The target is an N-acetyltransferase domain-containing protein from Actinocatenispora, and the binder is a nanobody.

Target: MISVRPVPPDDAALTTLGVADPPPWALCLLAERDGTAVGCCVLTGAPPGPPGVVELVRIDTLVVLPGVAGAERALLTAAERFAARLGASAVLLAEYRPGIEVAGYRPTDDGYRKPLPQR

Starting nanobody, the first reference: QVQLVESGGGLVQAGGSLRLSCAASGFSLPPLREGWYRQAPGKEREFVAAIWWEGGSTYYADSVKGRFTISRDNAKNTVYLQMNSLKPEDTAVYYCAVIGSDPDDPVDIDFYWGQGTQVTVSS

The predicted pose of the binder on its target:
Amino acid sequence: MISVRPVPPDDAALTTLGVADPPPWALCLLAERDGTAVGCCVLTGAPPGPPGVVELVRIDTLVVLPGVAGAERALLTAAERFAARLGASAVLLAEYRPGIEVAGYRPTDDGYRKPLPQR
Amino acid sequence: QVQLVESGGGLVQAGGSLRLSCAASGFSLPPLREGWYRQAPGKEREFVAAIWWEGGSTYYADSVKGRFTISRDNAKNTVYLQMNSLKPEDTAVYYCAVIGSDPDDPVDIDFYWGQGTQVTVSS
Repeated sequence: MISVRPVPPDDAALTTLGVADPPPWALCLLAERDGTAVGCCVLTGAPPGPPGVVELVRIDTLVVLPGVAGAERALLTAAERFAARLGASAVLLAEYRPGIEVAGYRPTDDGYRKPLPQR
Repeated sequence: QVQLVESGGGLVQAGGSLRLSCAASGFSLPPLREGWYRQAPGKEREFVAAIWWEGGSTYYADSVKGRFTISRDNAKNTVYLQMNSLKPEDTAVYYCAVIGSDPDDPVDIDFYWGQGTQVTVSS
């Protein structure tokens, strides 16, 4: 079972996964399997705010350990649900990640974007 | 139903102090992170401070470090922002914000906002 939870930006698991010094405002999400860290992502862009004020949620970093089925999907799902709650129209994955198109992300000049359903 | 109610805003002279409060209700479990954001007219909303439930770790924007202190009273489910040495550039609407999750759906991370409280610092 892959679980996802937010963690402080100085959580030791982030450093272990190779993420250094995320901003204090970032929402850092940690994926775990049986209590062991297996991936993380760092959400930046616009700060959290009332619904309808955030245009885009940005994933600056998305790390998944090799061979851990479902970890990437769990992190993307959590980020997309969070972005939807903020009223964002899309999620931007701001790094090169071939094959992410199967998750609904389309290549753009600044990375990969997935449009979110509007309310 | 989750509700966040801010109080303690007002008009204060530069160099003065204010204490903001955010009373939270409707959570079935303790929130994961509580924090404060602010928005000045014509500017983007910015992070001010956060406190994490586990461990009680605190985080601050560089612009407020050494002047503002975030704290939590667990018995009252209330988060405070003590603002000292206030400057005119601290003038903004201050929002309480909370991250929570559903223990029955761990991927369900939710974000809650208060309605905001105005802080005006005169020169």

Nothing here has been tested at the bench: the structures are modelled, and every effect on binding is a model's prediction. Residues are numbered sequentially along each chain.

The first round combines L32V+R33G+F111L. In the reference, L32 in CDR1 packs against the target's P6, R33 just grazes P24, W25 and A26, and F111 in CDR3 lies against P48, F82 and L86. L32V+R33G+F111L is predicted to leave the binder's hold on the target much looser than the reference's. The model settles on no reliable placement for the variant, so there are no new contacts to read. All three replacements are smaller, which may leave the surface less well covered, but the round can't say which one matters most. The reference stays.

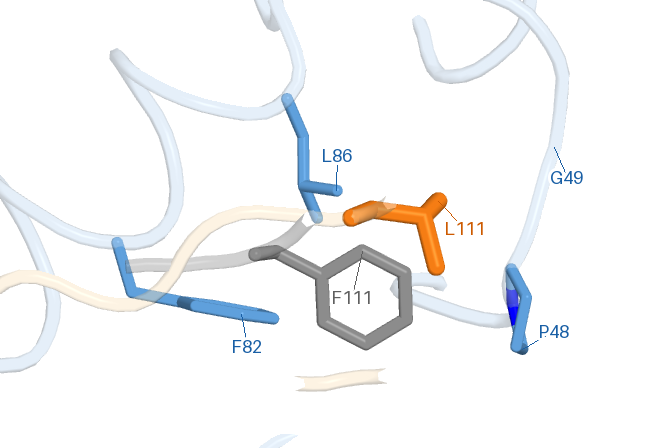
Close-up of F111L with the target's P48, G49, F82 and L86; the old side chain is gray, the new one orange and the target's residues blue. Throughout, dashed lines are the polar contacts of just the one model drawn; the discussion ignores those that don't recur across predictions.

Next comes Y59R+I109T. Y59 in CDR2 packs on the target's P8, P9, D10 and P24 and hydrogen-bonds to D10, while I109 in CDR3 packs on R5 and P6. The Y59R+I109T variant is predicted to engage the target about as strongly as the reference does. R59 keeps P9 and P24 but loses D10, and the binder's S57 now hydrogen-bonds to D10 instead. T109 drops its packing, though its backbone hydrogen-bonds to R85. These new polar contacts may offset what is lost. With no gain, the mutations aren't carried forward.

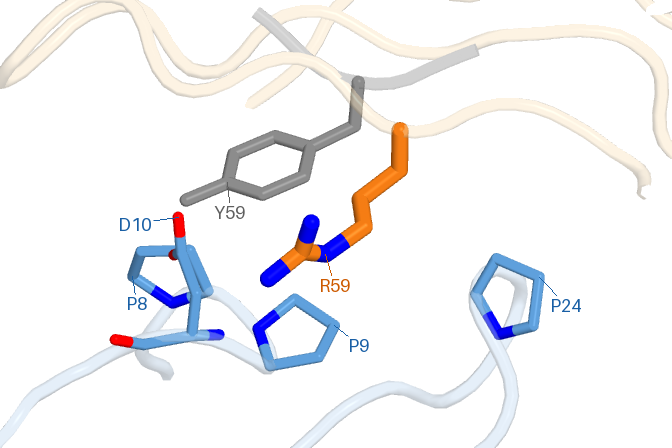
Close-up of Y59R with the target's P8, P9, D10 and P24.

The following round is W52Q+V107I+F111W. W52 in CDR2 packs on the target's P6, V7 and P8, V107 in CDR3 on V4, and F111 on P48, F82 and L86. With W52Q+V107I+F111W, the binder is predicted to bind the target less tightly. Again the model gives no dependable placement, so the new contacts are unknown. One plausible cost is glutamine's polar side chain replacing a large aromatic one beside nonpolar residues, but the three mutations aren't separated. The reference is unchanged.

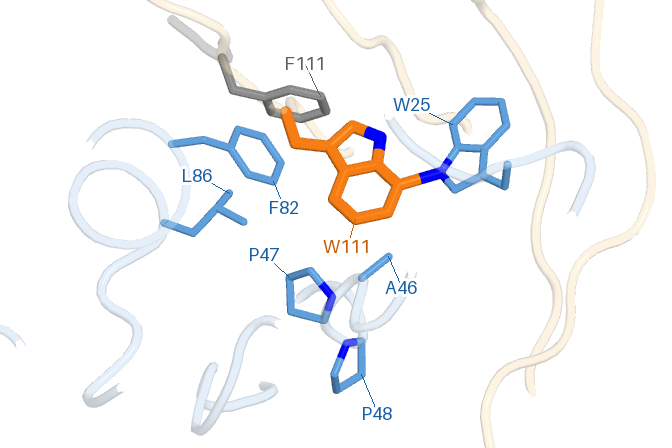
Close-up of F111W with the target's W25, A46, P47, P48, F82 and L86.

I99V+V107M+D108W stays within CDR3. I99 only brushes the target's P6 and L27, V107 packs on V4, and D108 forms salt bridges with R81 and R85 on the target's helices. I99V+V107M+D108W yields a binder that, compared to the reference, is predicted to grip the target less firmly. W108 still packs on both arginines, but V99 and M107 hold no lasting contact. R33 gains a hydrogen bond to the backbone of A26, and Y59 loses P8. Tryptophan has no negative charge to pair with the two arginines, which may be part of the cost. The reference stays.

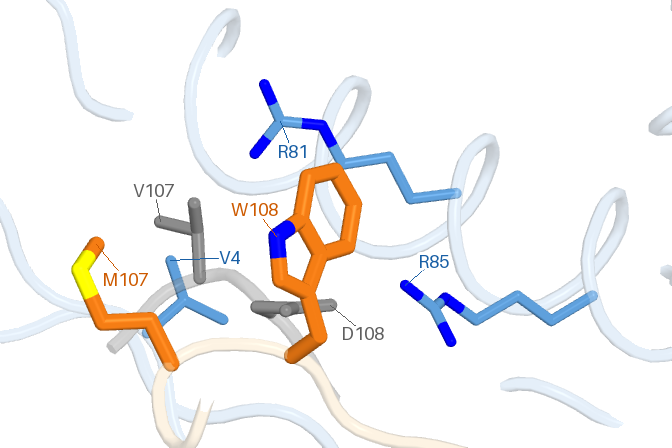
Close-up of D108W and V107M with the target's V4, R81 and R85.

W52I is a single mutation, so its effect can be read directly. W52 packs on P6, V7 and P8, where the target's edge strand runs into a loop. The W52I change seems to hurt, and the predicted loss is large. The model finds no trustworthy placement for the variant. Isoleucine is nonpolar too, so the likely problem is its smaller size and missing aromatic ring. The reference carries on.

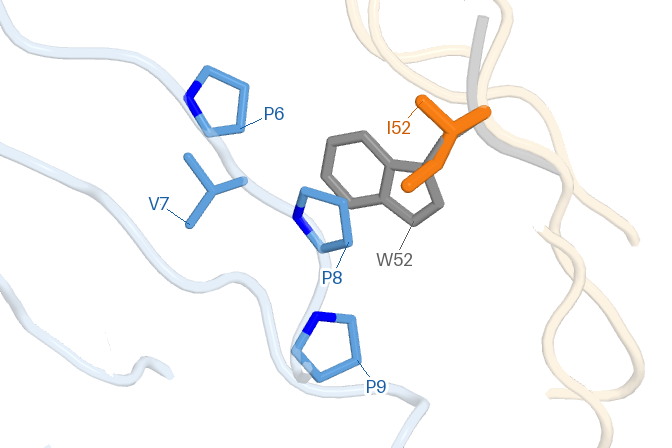
Close-up of W52I, laid onto the earlier design's pose, with the target's P6, V7, P8 and P9.

Y59W+D108Q+I109L touches three contact positions. Y59 packs on the target's P8, P9, D10 and P24 with a hydrogen bond to D10, D108 bridges to R81 and R85, and I109 packs on R5 and P6. Y59W+D108Q+I109L is predicted to leave the binder's hold on the target far looser than the reference's. No reliable set of new contacts comes out of the model. Glutamine is uncharged and can't form D108's salt bridges, a likely contributor, though the other two mutations may share the blame. The reference stays.

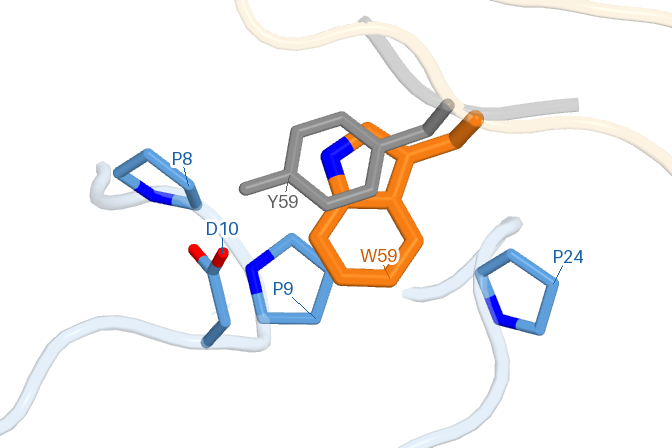
Close-up of Y59W with the target's P8, P9, D10 and P24.

In D105Q+I109Q, D105 starts with a salt bridge to the target's R81, and I109 with its packing on R5 and P6. The D105Q+I109Q variant is predicted to engage the target about as strongly as the reference does. Q105 has no lasting contact and Q109 only grazes R85. Elsewhere, R45 gains a hydrogen bond to the backbone of P47, Y95 packs on P50 and V107 reaches P6, while Y59 loses its packing on P8 and D10, and D110 its salt bridge with R85. Gains and losses may roughly cancel. The reference is kept.

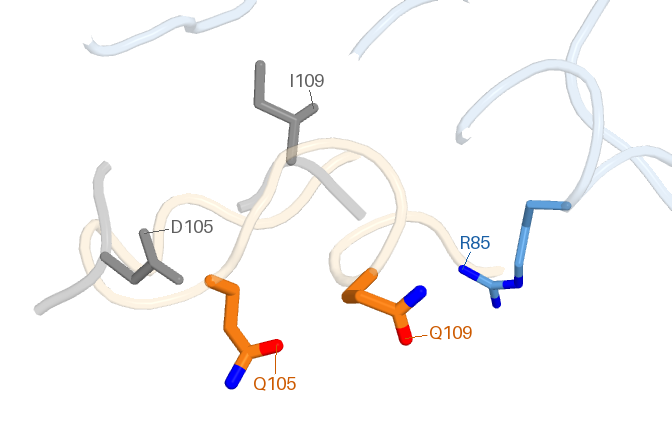
Close-up of I109Q and D105Q, with the old binder laid onto the new pose, and the target's R85.

R33D+D105N changes charge at two places. R33 lightly touches the target's P24, W25 and A26, and D105 pairs with R81. With R33D+D105N, the binder is predicted to bind the target far less tightly. The new placement is too uncertain to interpret. Since D105Q is tolerated alongside I109Q, losing the charge at 105 may not be the whole story; the reversed charge at 33 is a suspect, but nothing isolates it. The reference stays.

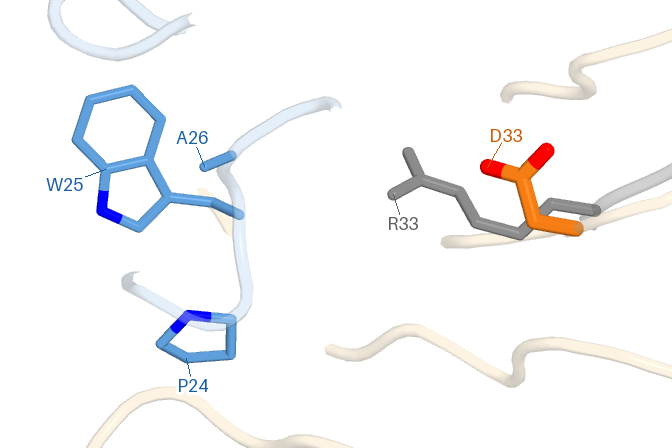
Close-up of R33D with the target's P24, W25 and A26.

G100A+D110Y returns to CDR3. G100 has no lasting contact, while D110 packs on the target's R85 and forms a salt bridge with it. G100A+D110Y yields a binder that, compared to the reference, is predicted to grip the target more firmly. Y110 still packs on R85 but without the salt bridge, A100 remains contact-free, and F111 loses F82. On paper that is a net loss of contacts, so they don't explain the gain; tyrosine's larger aromatic surface against R85 may help. Both mutations enter the new reference.

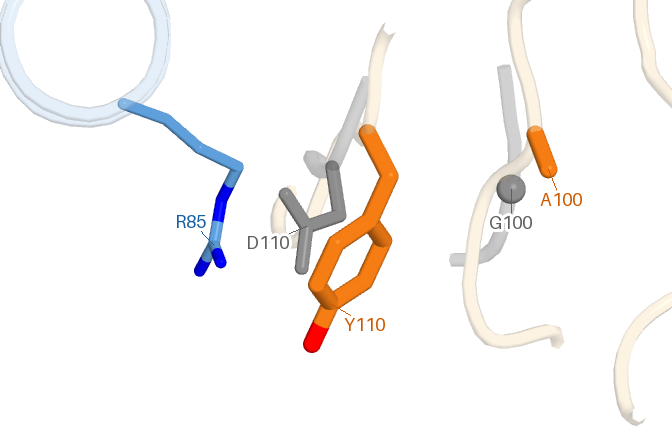
Close-up of D110Y and G100A with the target's R85.

V107A is tried alone. In the new reference, V107 packs on the target's V4 and A78. The V107A change seems to help, a plain improvement in the prediction. A107 gives up A78 but keeps V4, and its backbone now hydrogen-bonds with V4's backbone. The smaller side chain may let the two chains come close enough for that bond. V107A joins the reference.

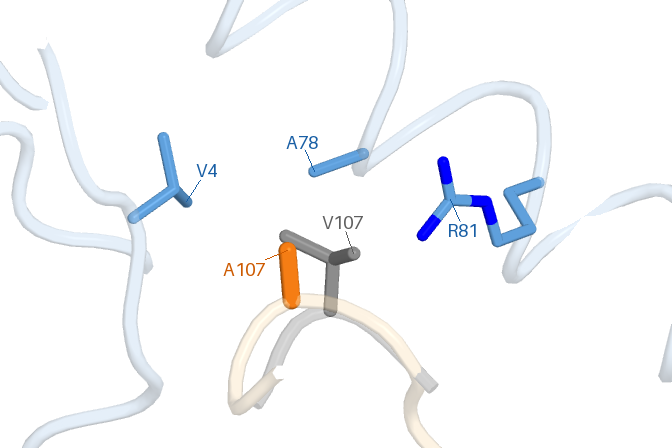
Close-up of V107A with the target's V4, A78 and R81.

P30T+L32F+I99L spans CDR1 and CDR3. P30 touches nothing steadily, L32 packs on the target's P6, and I99 barely meets L27. P30T+L32F+I99L is predicted to leave the binder's hold on the target tighter than the reference's. F32 packs on both P6 and L27, L99 packs on F82, T30 stays out of contact, and Y59 loses P8. Phenylalanine's greater size probably helps it cover more nonpolar surface, but the credit is shared across the group. All three are carried forward.

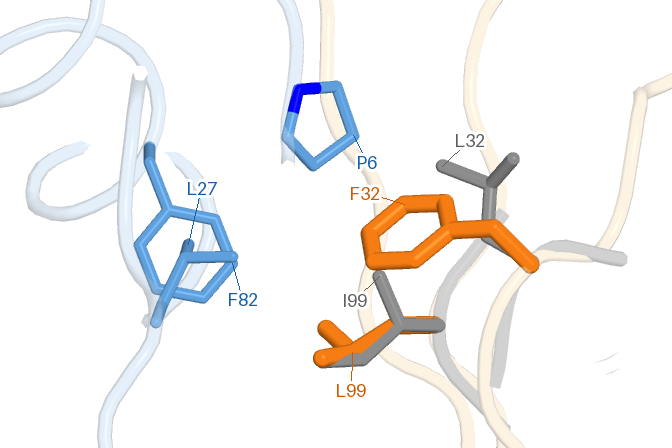
Close-up of L32F and I99L with the target's P6, L27 and F82.

F32L+P106Y+Y110V revisits two changed positions. F32 packs on the target's P6 and L27, P106 on R5, and Y110 both packs on and hydrogen-bonds to R85. The F32L+P106Y+Y110V variant is predicted to engage the target far less strongly than the reference does. L32 keeps only P6, Y106 still packs on R5, and V110 packs on R85 without the hydrogen bond. R45 gains P50 and Y59 regains P8, but L99 loses F82 and the backbone of I109 loses its hydrogen bond to R85. Valine's side chain can't hydrogen-bond, which may account for some of the drop. The reference stays.

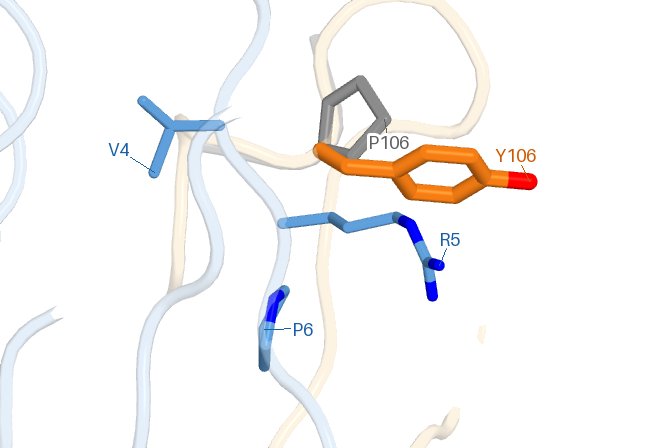
Close-up of P106Y with the target's V4, R5 and P6.

Y59V+L99G trims two side chains. Y59 packs on the target's P9, D10 and P24 and hydrogen-bonds to D10; L99 packs on F82. With Y59V+L99G, the binder is predicted to bind the target much less tightly. No confident new contacts can be given. Valine lacks tyrosine's ring and hydroxyl, and glycine has no side chain to cover F82, so both may contribute. The reference is unchanged.

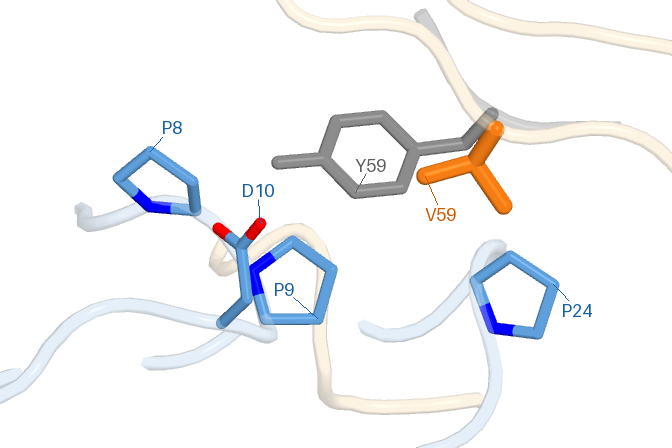
Close-up of Y59V, laid onto the earlier design's pose, with the target's P8, P9, D10 and P24.

E34M changes a CDR1 residue with no lasting target contact. E34M yields a binder that, compared to the reference, is predicted to grip the target about as firmly. M34 makes no contact either, and the only listed change is that W113 loses G49. A position this far from the target probably has little direct influence. The reference stays.

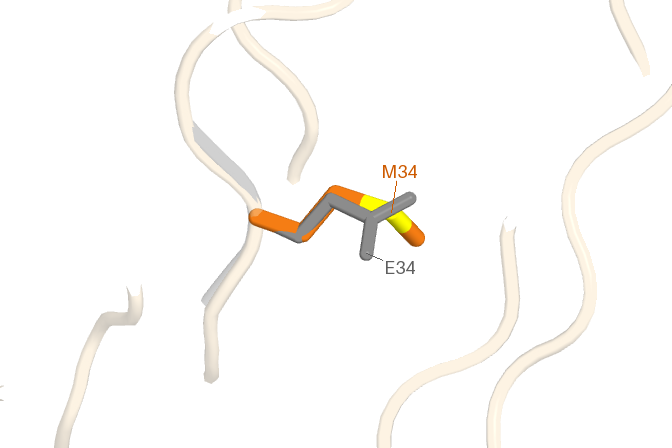
Close-up of E34M, with no target residue close enough to be drawn.

I109L+Y110D+F111Y alters three neighbours in CDR3. I109 packs on the target's P6, L27 and F82, with a backbone hydrogen bond to R85; Y110 packs on and hydrogen-bonds to R85; F111 packs on P47, F82 and L86. The I109L+Y110D+F111Y change seems to hurt, with a plain predicted loss. L109 keeps P6 and F82, D110 packs on R85 and forms a salt bridge with it, and Y111 touches P48 and F82. Y59 regains P8 and L99 reaches P6, but F32 loses L27, R33 its hydrogen bond to the backbone of W25, and P106 its packing on R5. The restored salt bridge apparently doesn't make up for the other losses. The reference is kept.

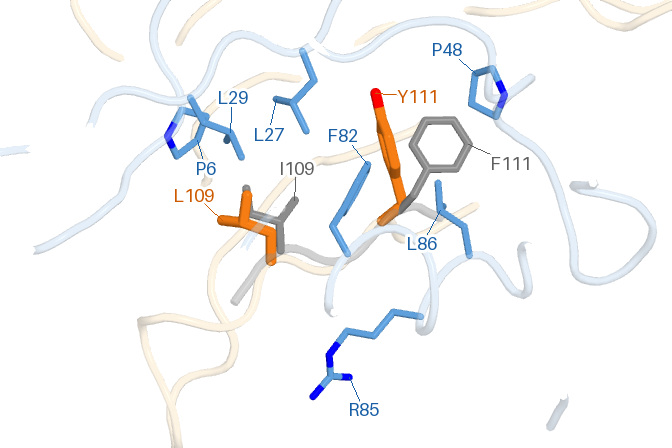
Close-up of I109L and F111Y with the target's P6, L27, L29, P48, F82, R85 and L86.

The last reference is therefore the best design overall, predicted to bind far better than the start. It carries P30T, L32F, I99L, G100A, V107A and D110Y.

Final nanobody: QVQLVESGGGLVQAGGSLRLSCAASGFSLTPFREGWYRQAPGKEREFVAAIWWEGGSTYYADSVKGRFTISRDNAKNTVYLQMNSLKPEDTAVYYCAVLASDPDDPADIYFYWGQGTQVTVSS

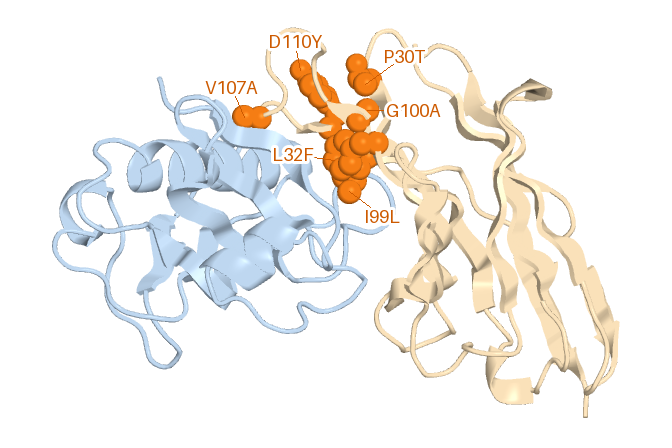
The whole final complex, target pale blue and binder pale orange, with the side chains that differ from the start as orange spheres.

For this target, the predictions favor broad nonpolar and aromatic cover over its proline-rich strand and loops, with charge kept for its helix arginines. The clearest single lesson is W52: keep the tryptophan against P6, V7 and P8, because isoleucine alone costs a lot. Alanine at 107 is the other isolated result, and a small residue there suits the contact with V4; isoleucine and methionine appear only in losing groups.

The remaining lessons are softer, since the mutations came together. Phenylalanine looks best at 32, over P6 and L27, and at 111, where leucine, tryptophan and tyrosine all sit in losing groups. Leucine at 99 can cover F82. Aspartate at 108 suits R81 and R85, and tyrosine at 110 seems to serve R85 better than aspartate or valine. Tyrosine at 59 is a sound choice beside D10, though arginine is tolerated in one pairing. Positions 105 and 109 accept some polar replacements in the starting background, so their original contacts look less critical there. The framework residues Y37, R45, F47 and W113 also line the interface, around P24, W25 and P47 to P50, but were never varied. What to avoid is shrinking or polar replacement of the large side chains facing the prolines, removing the negative charge at 108, and, more tentatively, placing a negative charge at 33.